Side-chain changes in a minibinder against a Rathayibacter YbjN domain-containing protein

An acidic surface with exposed nonpolar groups poses a mixed chemical problem: a binder must cover the nonpolar atoms while leaving nearby carboxylates with water or a polar partner. The site considered here, on a YbjN domain-containing protein from an unclassified Rathayibacter, is of this kind, formed mainly by a short helix and its flanking loops.

Target sequence: MWLEGIALERRLRELDTPGPGDEPVDFDGQRLAAMVDALVALLDESFPSAVTADDPWEWQDSATFTHVTVDGAANRTSANLVICISRHGDLCFIALEAQEAYTREEFDALVEAEDLSPILAALDTENFTVAAEETLWARYDGPRVMSNSSWIERYFGYPI

Starting design, a 64-residue minibinder: PKIYLYVVRGGEAELVVPESSEDGSLTLEEYRDYRRYYRLNPKNPRFSAERDEDGNVVVIITVD

Backbone model:
């Protein structure tokens, strides 16, 4: 499901429950890992031998779950397309090369529709919530303001 | 896609051409390098990007 604008803003606030920890209270890592495995399997149909997922156990971020990369050498865009997957709310977004590397105008111009369409279809099939990245850049004004400066930091951490 | 980068200074556009380019286009890696340069010199450049009718990517950096 694609979310943007006010609907995305509402969802971000709904996910941001008060509590002592930064992780979701009902986080199910095995369920989310199974969703990622199914996503990779679908993407392999469109991008054979070109899809990798980072090991979520090697991520030290309490916000990011994993990245799924469609290799630039095997796509028409000729650049890595990275699906950034949050620990929260089955949220993800698609980045060109890396989180926060490009503006939306650059992304829309540089990314080939023939690459993006099968990625969005696979994410929809596996019931991920795909967030418009520019809404995530907004200043964080939730209860964890001491720990986060933006919504993208809250749910996806800092870019590497 | 082929990437063409124009820098607009004082209302005048100039195509950024790398030394090794035969047609004036940039690879994505070259575009990233020029993009990083213009973010630092001058501060706060304006970026826009769109595809032209031939499917080429045209990026305009406006520096005032």
């Amino acid at each position: 499901m694609w979310l943007e604008g006010i609907a995305l803003e509402r969802r971000l606030r709904e996910l941001d429950t008060p509590g002592p920890g930064d992780e979701p209270v009902d986080f199910d890592g095995q369920r989310l890992a199974a969703m990622v495995d199914a996503l990779v399997a679908l993407l392999d149909e469109s991008f054979p031998s070109a899809v990798t997922a980072d090991d979520p156990w090697e991520w030290q971020d309490s916000a990011t779950f994993t990245h799924v990369t469609v290799d630039g050498a095997a796509n028409r865009t000729s650049a890595n397309l990275v699906i950034c997957i949050s620990r929260h709310g089955d949220l993800c977004f698609i980045a060109l090369e890396a989180q926060e590397a490009y503006t939306r105008e650059e992304f829309d111009a540089l990314v080939e529709a023939e690459d993006l369409s099968p990625i969005l279809a696979a994410l929809d099939t596996e019931n991920f919530t795909v967030a418009a990245e520019e809404t995530l850049w907004a200043r964080y004004d939730g209860p964890r303001v001491m720990s986060n400066s933006s919504w993208i930091e809250r749910y996806f951490g800092y870019p590497i | 896609p082929k990437i063409y980068l124009y820098v607009v200074r004082g209302g005048e556009a100039e195509l950024v051409v790398p030394e090794s380019s035969e047609d004036g286009s940039l690879t994505l890696e070259e575009y990233r390098d020029y993009r990083r340069y213009y973010r630092l010199n001058p501060k706060n450049p304006r970026f826009s990007a769109e595809r032209d009718e031939d499917g080429n990517v045209v990026v305009i950096i406006t520096v005032d």

All structures and effects described here are computed, with each outcome judged from a predicted complex and none from an experiment.

In the starting model, Leu28, Tyr31, Arg32 and Arg35 on the binder's first helix gather around target Tyr102, with salt bridges to Glu97 and Glu106. Binder strand residues Ile3, Ala49, Arg51 and Val57 meet the target helix, which carries Glu105, Glu106, Ala109 and Leu110. Each variant is made from, and compared with, the best design so far, called the parent.

The first variant changes Arg51 to Trp in the binder's third strand. The arginine lies against target Ala109, hydrogen bonds to its backbone and forms a salt bridge with Glu112. The change is predicted to diminish binding. No reliable bound arrangement emerges, so loss of the arginine's polar contacts is only a likely cause.

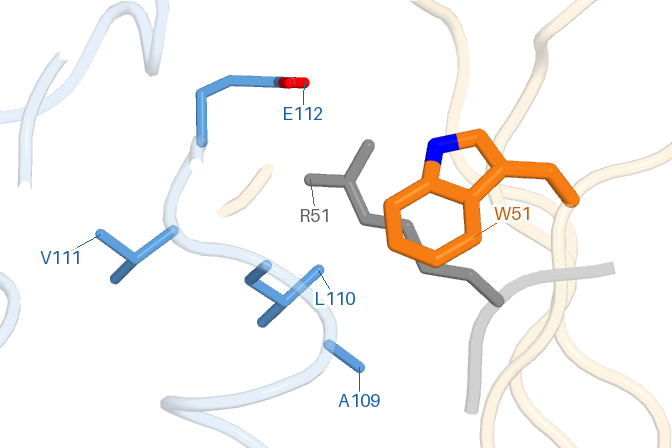
Arg51 to Trp, with the old side chain in gray, the new one in orange, and target Ala109, Leu110, Val111 and Glu112 in blue. Only one of the repeated predictions is pictured each time, with dashes for its possible hydrogen bonds; a bond that most other predictions lack is treated as absent in the text.

In the fourth strand, Val57 to Thr alters a residue that rests on target Ala109 and Leu110. Predicted binding is essentially unchanged, and valine stays. Threonine keeps both contacts and hydrogen bonds to the Ala109 backbone, while binder Arg51 gains a bond to the backbone of target Val111. The cost of stripping water from the hydroxyl may offset these additions.

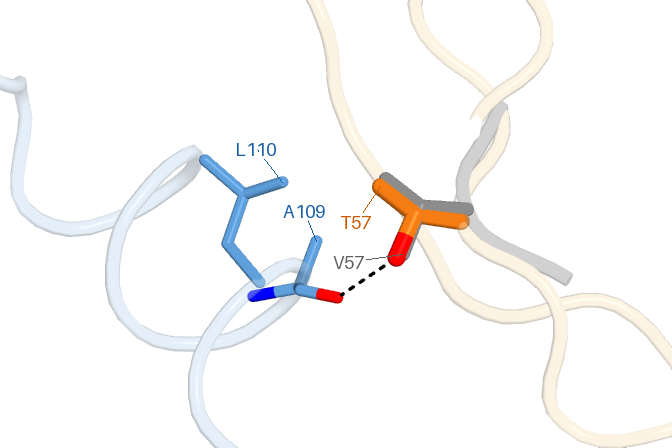
Val57 to Thr beside target Ala109 and Leu110.

Arg51 to Tyr puts a phenol in place of the group that engages target Ala109 and Glu112. This is computed to be strongly unfavorable. The variant cannot be placed with confidence, plausibly because a rigid, neutral ring reproduces neither the charge nor the flexible reach of arginine.

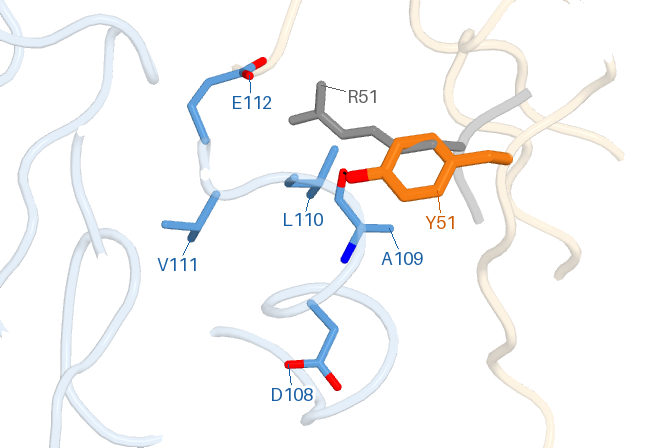
Arg51 to Tyr with target residues Asp108 through Glu112.

Arg51 to Ser sets a small polar residue opposite the same target pair. Binding is predicted to diminish sharply, again without a dependable model of the complex. Since small and large replacements both fare poorly, the missing arginine contacts are a likelier cause than crowding alone.

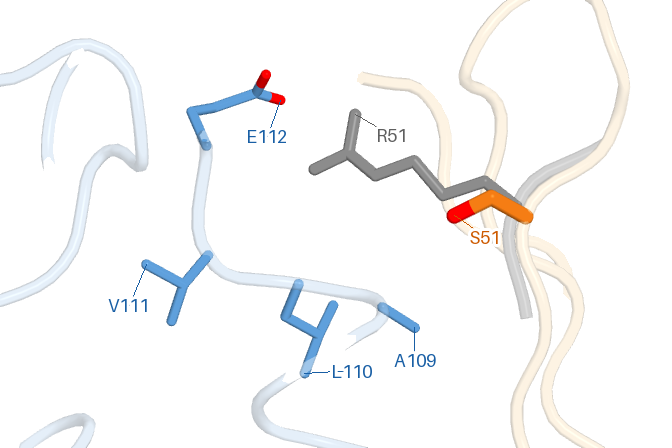
Arg51 to Ser with target residues Ala109 through Glu112.

Pro42 to Ala changes a binder loop residue that has no consistent contact with the target. The change is predicted to boost binding greatly, and this variant becomes the parent. Alanine makes no steady contact either, although binder Phe47 now touches target Glu106. Removing proline's backbone constraint may let the loop settle differently, but the contacts do not explain so large a gain.

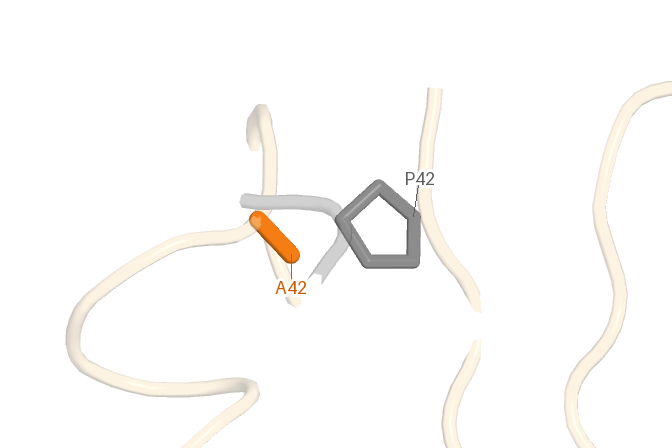
Pro42 to Ala, with no target residue near enough to be drawn.

Leu28 to Phe enlarges a binder helix residue that, in this parent, touches target Leu96 and Leu110. The computed effect is neutral, so leucine is retained. The ring keeps those neighbors and adds target Ala79, Glu97 and Tyr102, and the backbone of binder Ala49 hydrogen bonds to target Glu105. Why the wider contact brings no benefit here is unclear.

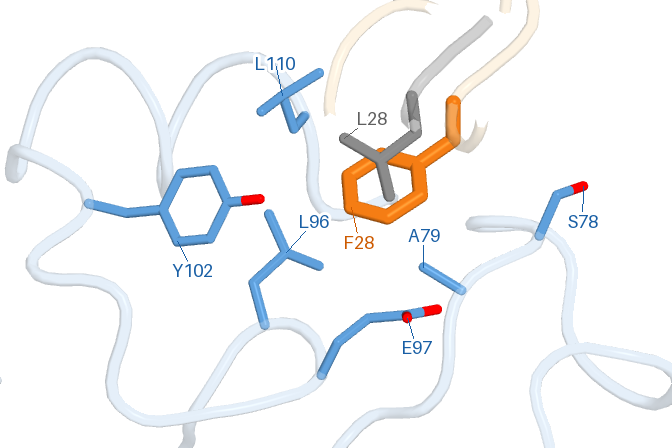
Leu28 to Phe among target Ala79, Leu96, Glu97, Tyr102 and Leu110.

One helical turn along, Arg32 to Lys replaces a residue now forming a salt bridge with target Glu100. Predicted binding holds about level, and the parent stands. Lysine pairs with target Glu97 instead, suggesting that either cation can find a partner along this acidic loop.

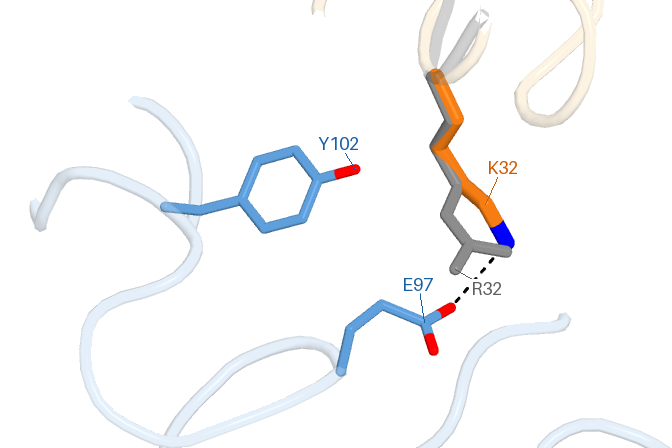
Arg32 to Lys near target Glu97 and Tyr102, with the old binder laid onto the new pose.

Val57 to Met lengthens the side chain facing target Ala109 and Leu110. The result is computed to be highly unfavorable. Methionine also reaches target Glu106, but binder Leu28 and Tyr31 lose target Leu110, with Leu28 turning to Glu97 and Tyr102, and binder Phe47 loses Glu106. The longer chain probably needs more room than is available and disturbs the surrounding fit.

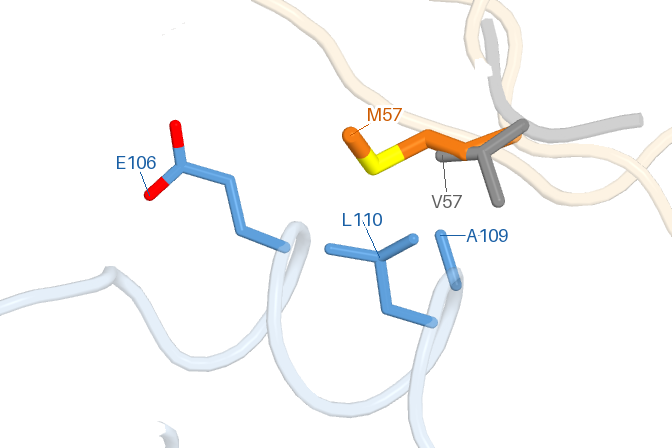
Val57 to Met with target Glu106, Ala109 and Leu110.

Arg35 to Phe changes a binder helix residue that lies against target Tyr102, forms a salt bridge with Glu106 and hydrogen bonds to the backbone of Glu100 and Ala101. It is predicted to diminish binding severely, and no trustworthy bound structure results. A phenyl ring can supply none of those polar interactions, which likely accounts for the loss.

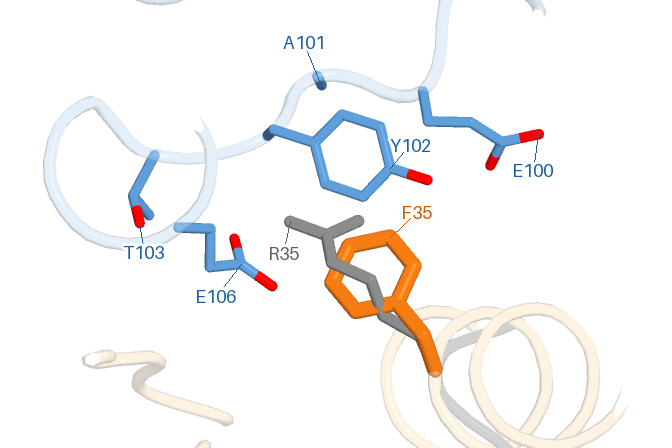
Arg35 to Phe, laid onto the earlier design's pose, near target Glu100, Ala101, Tyr102 and Glu106.

Arg51 to Tyr is next made in the Ala42 parent, where the arginine still engages target Ala109 and Glu112. Once more it is computed to be strongly unfavorable, leaving the binder's placement uncertain. The loop change apparently does not relieve the dependence on this arginine.

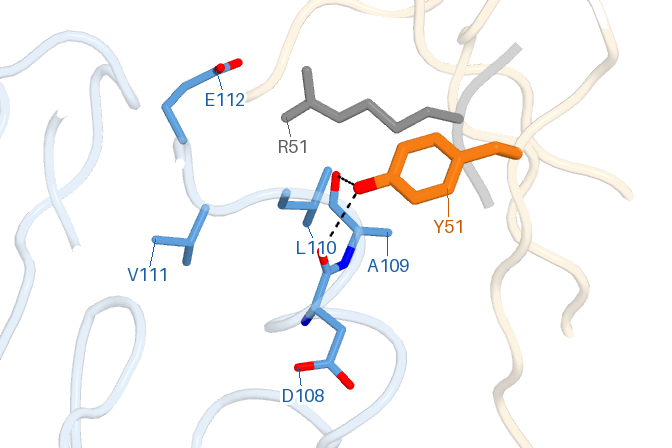
Arg51 to Tyr in the Ala42 parent, with target residues Asp108 through Glu112.

The next variant combines Pro1 to Ala with Val57 to Ala. The proline touches target Glu112, and the valine touches Ala109 and Leu110. The pair is computed to be favorable, and both are carried forward. The new Ala1 hydrogen bonds through its backbone to target Glu112, while Ala57 keeps contact with Ala109. Binder Val59 now reaches target Leu110 and Arg51 bonds to the Val111 backbone, though Phe47 leaves Glu106. A smaller residue 57 may let the strands sit closer, but the freer terminus could also contribute, and neither change is tested alone.

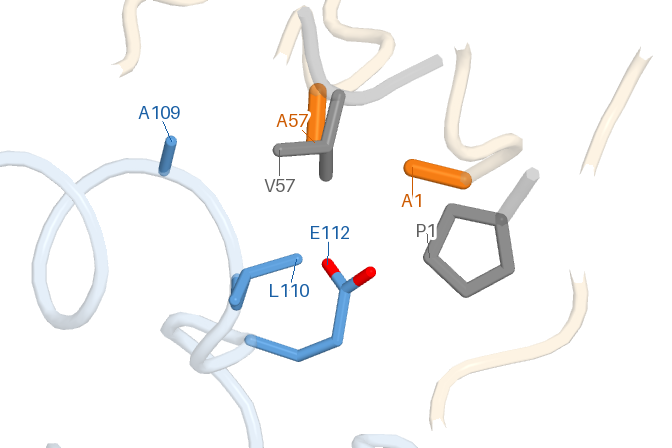
Pro1 to Ala and Val57 to Ala with target Ala109, Leu110 and Glu112.

Leu28 to Phe is repeated in this new parent, where the leucine touches only target Leu110. Here it is predicted to boost binding, and it is kept. The ring spreads across target Ala79, Leu96, Glu97 and Tyr102. The contrast with its earlier neutral result suggests that the preceding pair of changes positions the binder to profit from a broad aromatic side chain.

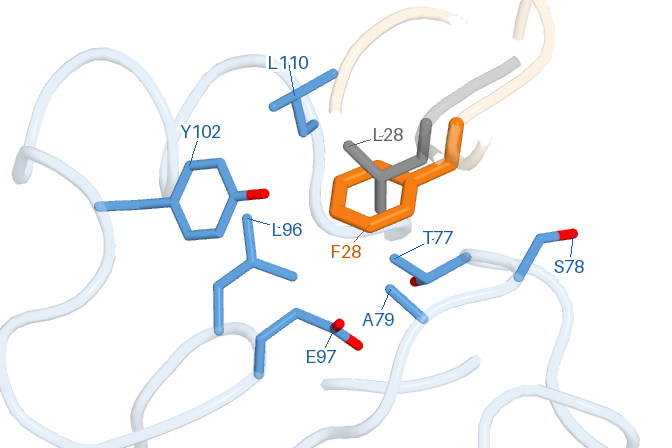
Leu28 to Phe with target Thr77, Ser78, Ala79, Leu96, Glu97, Tyr102 and Leu110.

Arg35 to Lys exchanges cations at the position that contacts target Tyr102 and pairs with Glu106. The exchange is computed to be unfavorable. Lysine preserves both interactions and adds a hydrogen bond to the target Ala101 backbone. Polar contacts also appear at binder Ala49 and Arg51, while Val59 loses target Leu110. Arginine's flat guanidinium may fit better here, though the contacts give no clear explanation.

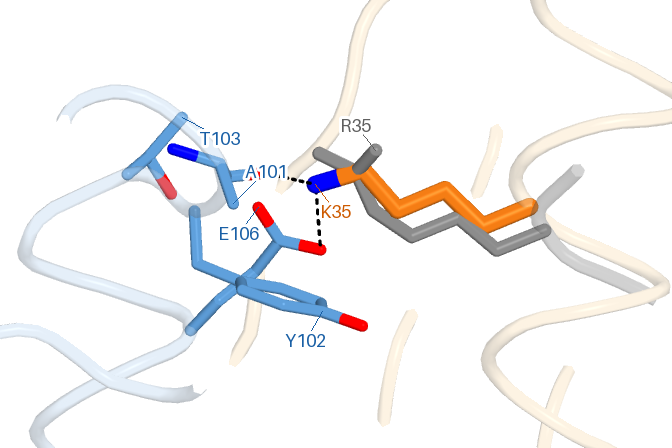
Arg35 to Lys beside target Ala101, Tyr102, Thr103 and Glu106.

Phe28 to Thr is paired with Ala49 to Arg. The phenylalanine covers target Ala79, Leu96, Glu97 and Tyr102, and the alanine sits against Glu105 and Glu106. Together they are predicted to diminish binding greatly, and the complex cannot be modelled confidently. Lost ring packing, crowding by the new arginine despite its complementary charge, or both could be responsible.

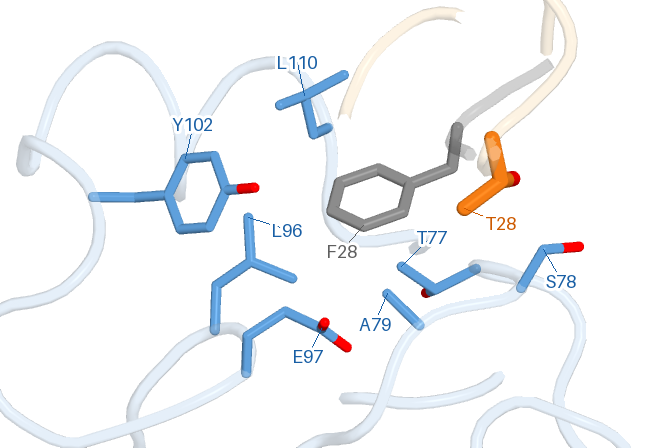
Phe28 to Thr, laid onto the earlier design's pose, near target Ala79, Leu96, Glu97 and Tyr102.

Arg51 to His replaces a side chain that now hydrogen bonds to the backbone of target Asp108, Ala109 and Val111. This variant is computed to be unfavorable. Histidine holds on to Ala109 alone, and binder Val59 loses target Leu110. Imidazole is probably too short to span the backbone carbonyls at the end of the target helix.

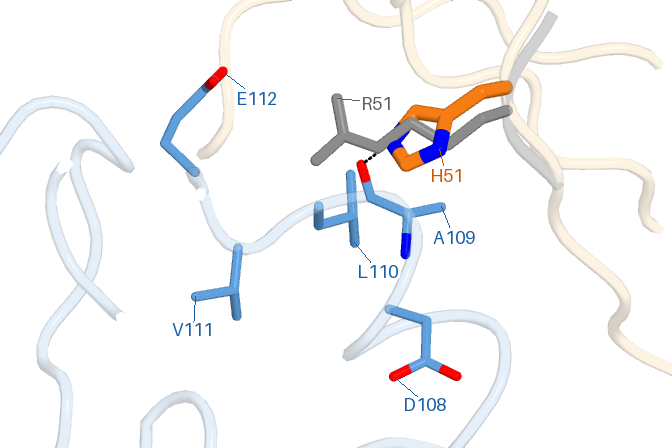
Arg51 to His with target residues Asp108 through Glu112.

Arg35 to Met comes together with Phe47 to Leu. The arginine engages target Tyr102 and Glu106, whereas the phenylalanine only grazes Thr103 and Glu106. Binding is predicted to diminish. Leucine settles against target Glu106, but methionine hardly reaches it. The salt bridge from binder Arg32 to target Glu97 disappears, as does the contact of Val59 with Leu110. Lost charge at position 35 is a plausible cause, although the two changes cannot be separated.

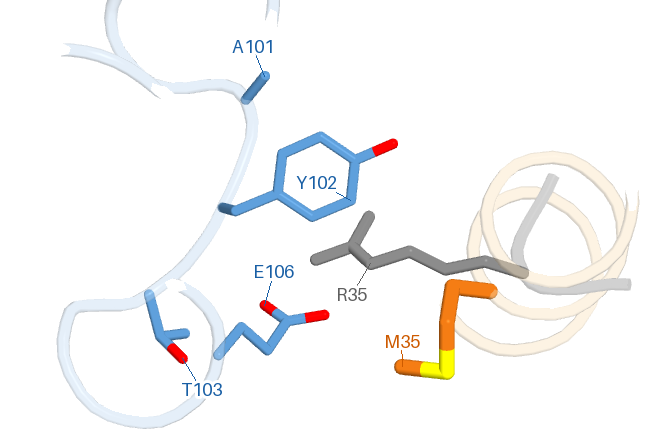
Arg35 to Met near target Ala101, Tyr102, Thr103 and Glu106.

Ala57 to Gln introduces a longer, polar side chain where alanine meets target Ala109 and Leu110. The change is computed to be very unfavorable. Glutamine touches Leu110 and hydrogen bonds to target Tyr102, and the binder shifts: its Ala1, Ile3 and Phe28 lose target Glu112, Leu110 and Ala79, respectively. As with methionine, excess length seems to disrupt the neighboring contacts.

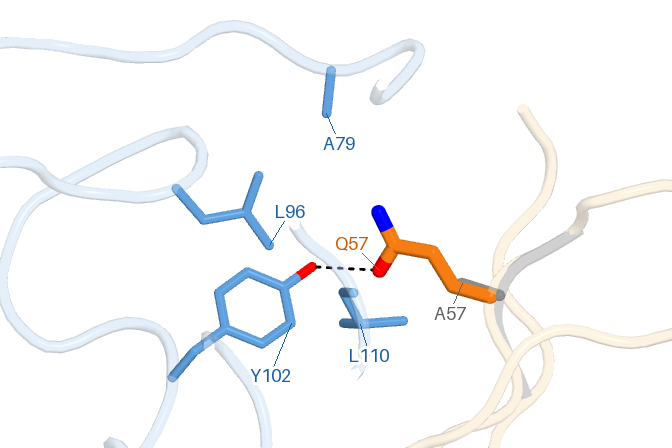
Ala57 to Gln with target Ala79, Leu96, Tyr102 and Leu110, the old binder laid onto the new pose.

The best design overall carries Pro1 to Ala, Leu28 to Phe, Pro42 to Ala and Val57 to Ala. Together these are predicted to boost binding greatly over the start, and the interface is modelled with confidence.

Final sequence: AKIYLYVVRGGEAELVVPESSEDGSLTFEEYRDYRRYYRLNAKNPRFSAERDEDGNAVVIITVD

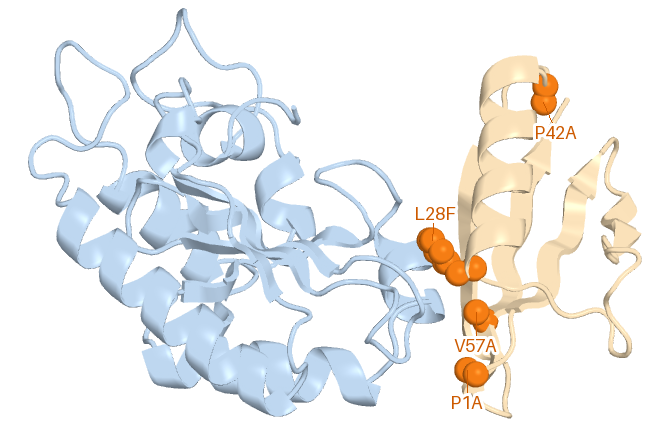
The whole final complex, with the target in pale blue, the binder in pale orange and side chains that differ from the start as orange spheres.

The predictions favor a binder with arginine at positions 35 and 51, the first lying against target Tyr102 and pairing with Glu106, the second bonding to the backbone of Asp108, Ala109 and Val111. Binder position 32 accepts either arginine or lysine. Position 57 suits a compact side chain against target Ala109 and Leu110, with binder Ile3, Tyr31 and Val59, none varied here, completing the cover of Leu110. Once positions 1 and 57 are alanine, phenylalanine is preferred at 28, and alanine is favored over proline at 42, outside the direct interface. The predictions argue against replacing Arg35 or Arg51, placing a long side chain at 57, or combining threonine at 28 with arginine at 49.